Minibinder design against a Desulfobacterales universal stress protein

Target, a universal stress protein from Desulfobacterales (possibly one domain of it): MMFPVKKILSPTDFSKPSQYGLNAAIEMATQYEAELLLVHVIASIPFIAGTYSMSGARSVQMVEAMQEEASNQMEKLVASTIPDHLRCDARVIQGQPAEAIVRLAKEEDVGLIVIATHGYSGFNRFLFGSVAERVVRTAHCPVLTIRPSESQ

Starting binder, 63 residues: MELEIFIPIKEEEKDYTDEELLANALEEVAPVLPIILALLLRGYEPTGEREGDHFVIRIRKRN

The target site includes a strand from V143 to R147, the loop leading into it (A139 to P142), and a neighbouring helix bearing V136 and R137. Another helix contributes A24, E27, M28, Q31 and Y32, near the strand residues I8 and L112. All structures and binding outcomes here are predictions, with no experiments behind them.

Each step alters the running best, initially the starting binder, which has no reliably modelled position on the target. Below, residues belong to the binder unless marked as the target's.

Step 1. P8G/E27D alters the first strand and the helix, where neither residue has defined contacts yet. Under these substitutions, the predicted interface becomes weaker, and both are dropped. The binder still finds no settled position, so contacts offer no explanation.

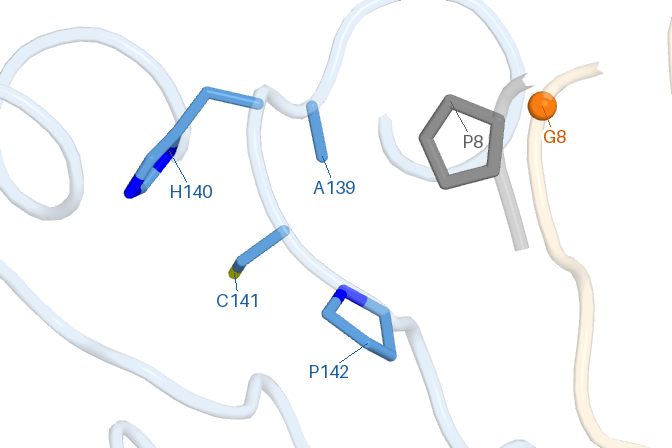
P8G near target A139, H140, C141 and P142, with the old side chain gray, the new one orange and target residues blue. Here and below, any dashes link polar atoms that lie close in one sampled model; a bond that most other predictions lack is treated as absent in the text.

Step 2. E4P replaces a first-strand glutamate, also without defined contacts. The modelled hold on the target is looser, and E4 stays. The placement remains uncertain, but proline lacks a backbone NH and may hinder strand pairing.

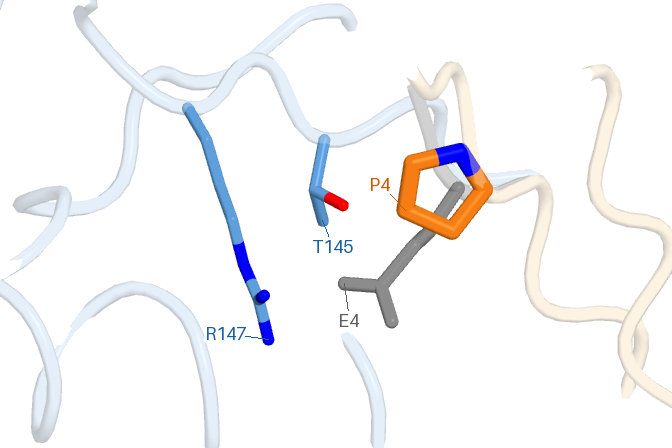
E4P with target T145 and R147.

Step 3. L3I/I7V changes two hydrophobic first-strand residues, neither yet reliably placed. Relative to the running best, this variant improves predicted binding and is carried forward. The binder now docks, with I3 against target L144 and I146, and V7 against target P142. Isoleucine's beta branch may favor an extended strand, and valine may fit the loop better, but their contributions cannot be separated.

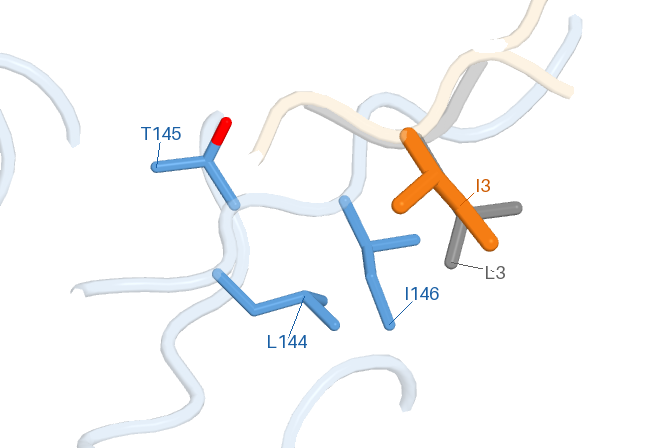
L3I with target L144, T145 and I146.

Step 4. E4R/E27D changes E4, whose backbone hydrogen-bonds to that of target T145, and E27, which has no lasting target contact. The pair is predicted to make an inferior binder and is discarded. R4 keeps the backbone bond and D27 grazes target M2, but E2 loses its salt bridge to target R147 and V7 leaves target P142. A positive charge near that arginine may disturb the strand, though D27 could also be responsible.

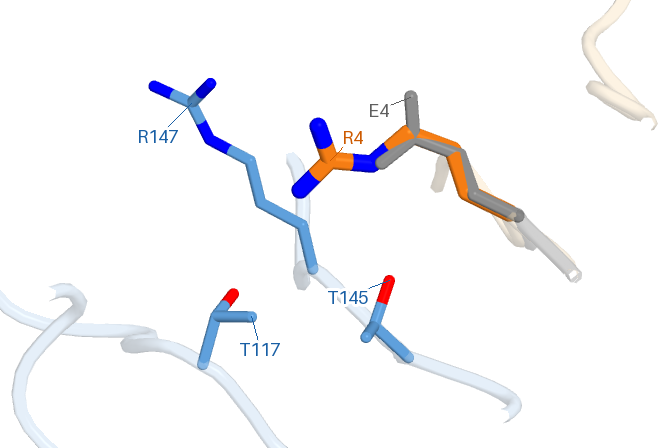
E4R with target T117, T145 and R147.

Step 5. I3D puts an acid in place of the isoleucine resting on target L144 and I146. The predicted interface becomes far weaker, so I3 stays. The binder no longer docks reliably, probably because aspartate removes hydrophobic packing and brings a charge onto a nonpolar surface.

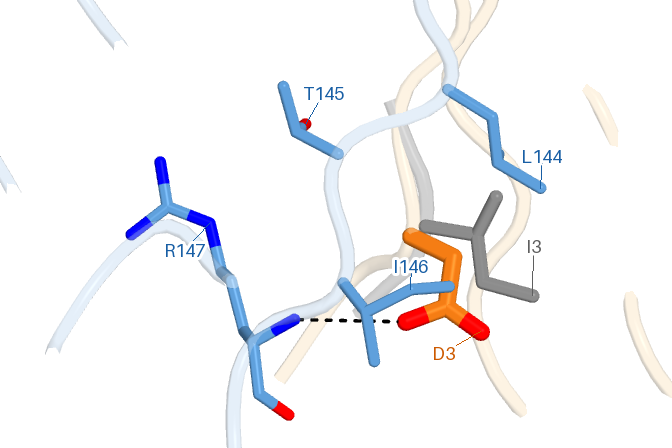
I3D with target L144, T145, I146 and R147.

Step 6. E28V/H54I replaces E28, which lies against target P142 from the helix, and H54, in the third strand. The histidine touches target V136 and R137 and hydrogen-bonds to the backbone of the former. The computed hold is about as tight as before, and the running best stands. V28 still meets target P142, while I54 retains only the packing on target V136. Added hydrophobicity may offset the lost contacts.

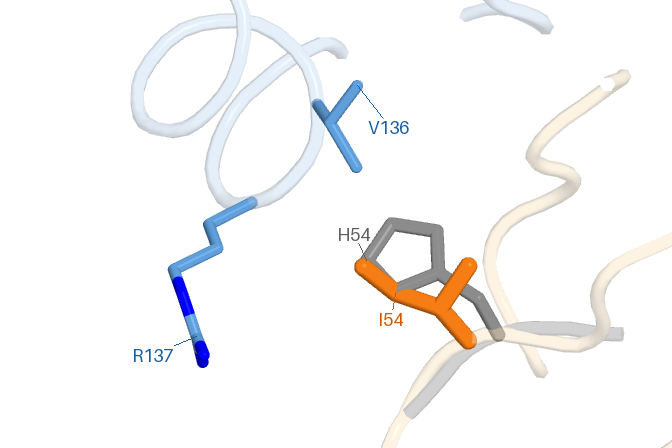
H54I with target V136 and R137.

Step 7. P34Y replaces a helix proline that sits against target Y32. This does essentially nothing to predicted binding and is not kept. Y34 touches both Q31 and Y32 of the target, suggesting that there is room for a ring here but little to gain from it.

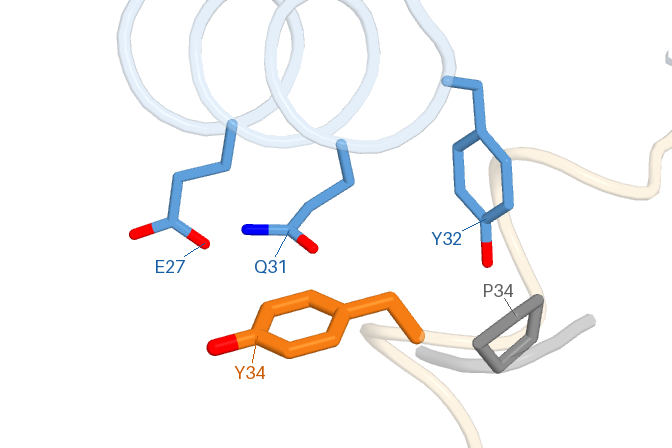
P34Y with target E27, Q31 and Y32.

Step 8. V32A/R62K shrinks a helix valine that contacts target M28, and swaps a loop arginine that makes no steady target contact. The variant is predicted to bind better and becomes the running best. A32 lightly brushes target M28, L112 and L144, while K62 stays clear. A small, helix-favoring alanine may let the helix seat more comfortably, although it is not tested alone.

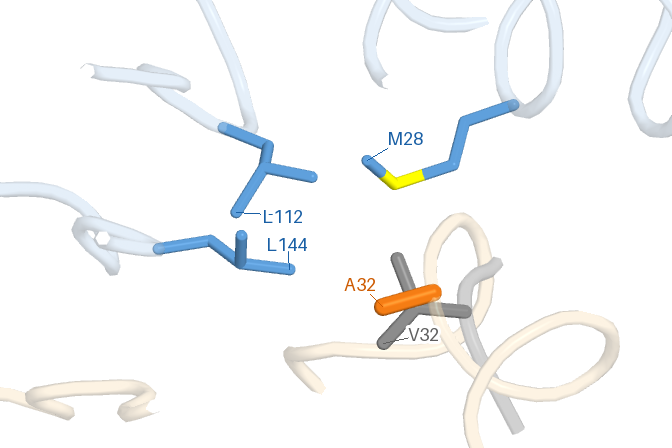
V32A with target M28, L112 and L144.

Step 9. I35E introduces a charge where the helix leans on target M28. The modelled interface becomes much weaker, and I35 is retained. No dependable docking survives. Glutamate likely gives up the hydrophobic contact and is also repelled by nearby target E27.

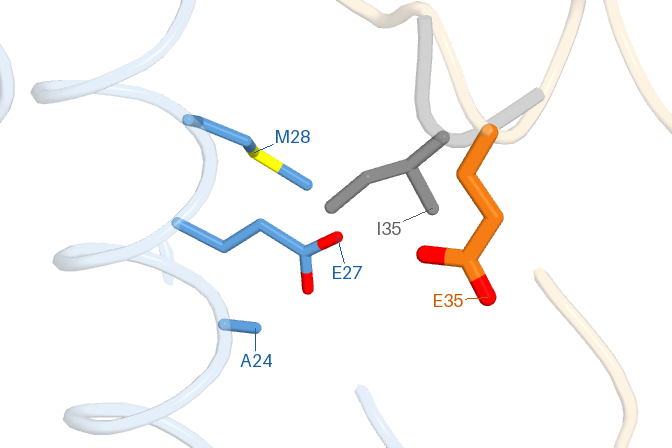
I35E with target A24, E27 and M28.

Step 10. N24K/E27R makes two helix positions basic, neither of which regularly touches the target. The predicted hold is tighter, and both substitutions are kept. K24 and R27 form no steady target contacts either, so the interface does not explain the gain. The acidic binder may benefit from a more balanced charge.

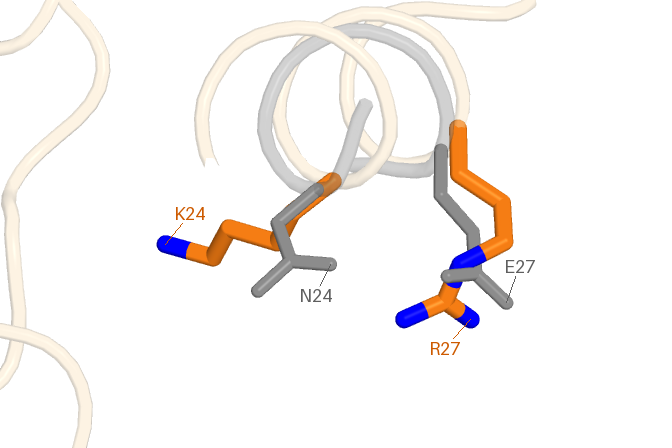
N24K/E27R, with no target residue close enough to be drawn.

Step 11. P46A replaces a second-strand proline with no persistent target contact. Predicted binding improves, and A46 joins the running best. It makes no such contact either, so any effect is presumably indirect, perhaps a more regular binder sheet once the backbone NH is restored.

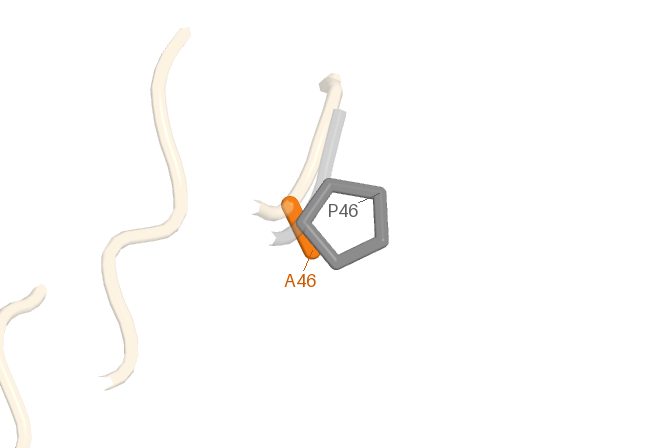
P46A, with no target residue close enough to be drawn.

Step 12. I5F/P31F places aromatic rings at two packing positions. Strand residue I5 rests on target L144, and helix residue P31 nestles against target V5, I8 and Y32. The variant is predicted to be far inferior to the running best and is dropped. It loses its defined position on the target, plausibly because one or both rings are too bulky for the space.

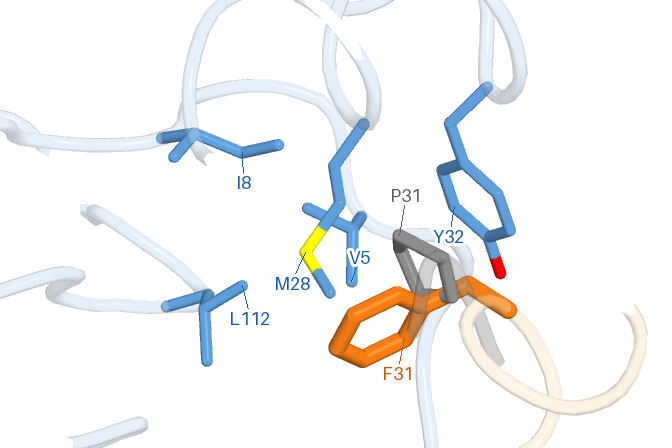
P31F with target V5, I8, M28, Y32 and L112.

Step 13. E2L/I35L changes E2, which pairs with the backbone of target R147, lies along its side chain and forms a salt bridge with it. It also changes I35, which contacts target E27 and M28. The predicted interface is neither clearly stronger nor weaker, so neither substitution is kept. L2 preserves the backbone bond and packing without the salt bridge, while L35 only skims target M28. The salt bridge appears dispensable, at least in this combination.

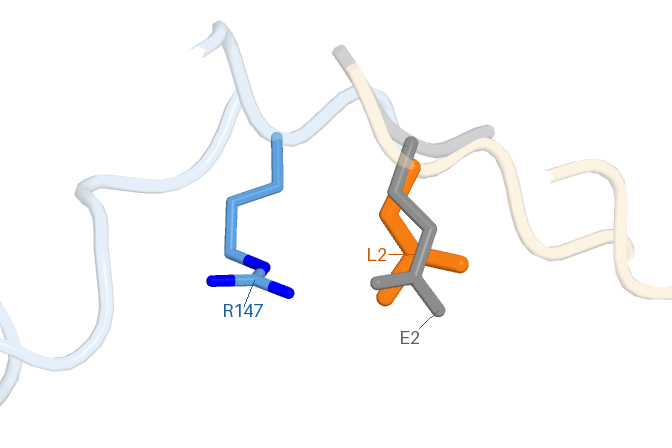
E2L with target R147.

Step 14. I35N puts a neutral polar side chain in place of the isoleucine against target E27 and M28. The computed hold is looser, and I35 stays. N35 hydrogen-bonds to target E27 but no longer packs on target M28. With steps 9 and 13, this suggests that the position prefers a hydrophobe, and that a hydrogen bond does not make up for losing one.

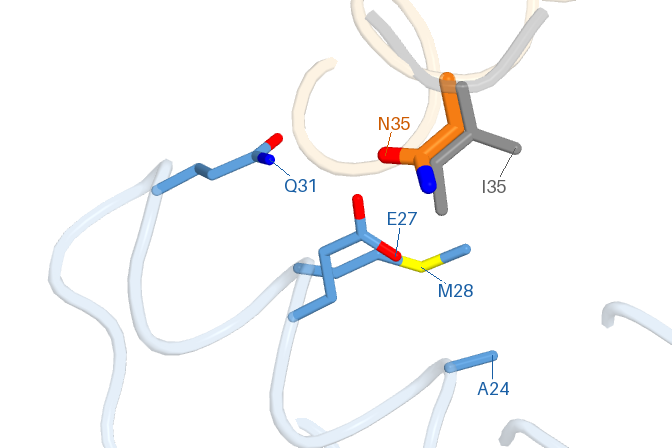
I35N with target A24, E27, M28 and Q31.

Step 15. E4D shortens the acid at position 4, whose backbone pairs with target T145 and makes a further hydrogen bond to that residue. The substitution improves predicted binding and is carried forward. D4 keeps the pairing but lacks the extra bond, so the contacts do not account for the gain. The shorter acid may simply sit more easily beside the target strand.

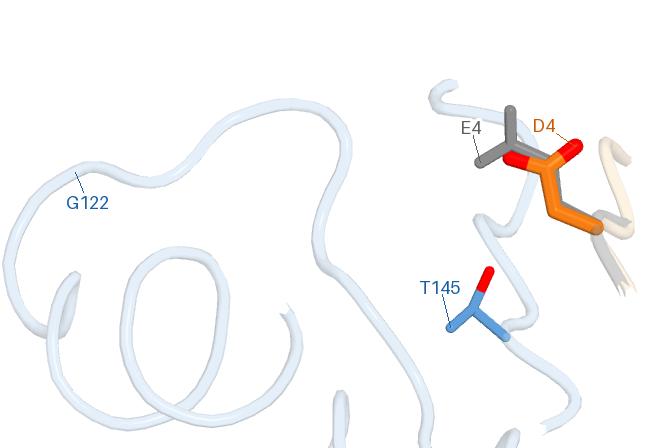
E4D with target G122 and T145.

Step 16. E2R/D4E reverses the charge that forms the salt bridge with target R147, and lengthens the acid whose backbone pairs with target T145. The variant is predicted to be an inferior binder and is discarded. Both backbone pairings persist, E4 regains its extra bond, and I3 picks up target I146, but R2 now puts a positive charge beside target R147. Repulsion probably contributes, as may undoing step 15.

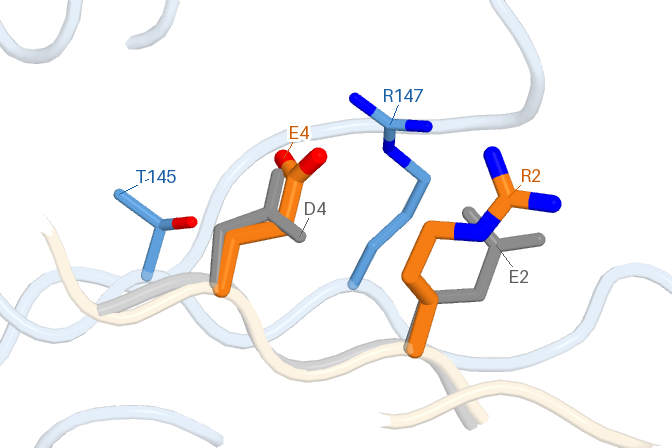
E2R/D4E with target T145 and R147.

The best design overall comes from step 15 and carries L3I/E4D/I7V/N24K/E27R/V32A/P46A/R62K. It has a confidently modelled interface and is predicted to bind far better than the starting binder.

Final binder: MEIDIFVPIKEEEKDYTDEELLAKALREVAPALPIILALLLRGYEATGEREGDHFVIRIRKKN

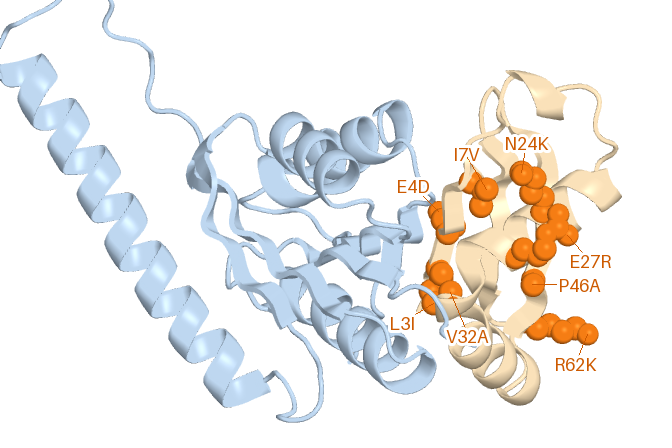
The whole final complex, with the target pale blue, the binder pale orange and the side chains that differ from the start as orange spheres.

The predictions favor a binder that pairs its first strand with the target's, through backbone bonds from E2, D4 and F6 to target R147, T145 and V143. Hydrophobic side chains support this pairing: I3 and I5 on target L144, F6 on target V136 and T145, and V7 and P8 at target P142. Position 4 does best with aspartate, and position 2 accepts glutamate or, apparently, leucine. H54 adds contact with target V136 but seems replaceable.

On the helix, the predictions favor compact nonpolar residues: P31 against target I8 and Y32, and A32 and I35 against target M28. Away from the interface, the favored design has alanine at 46 and basic residues at 24 and 27. The substitutions to avoid are acids at 3 or 35, asparagine at 35 and proline at 4. Arginine at 2 or 4 and phenylalanine at 5 or 31 also look unfavorable, though each is seen only alongside another substitution.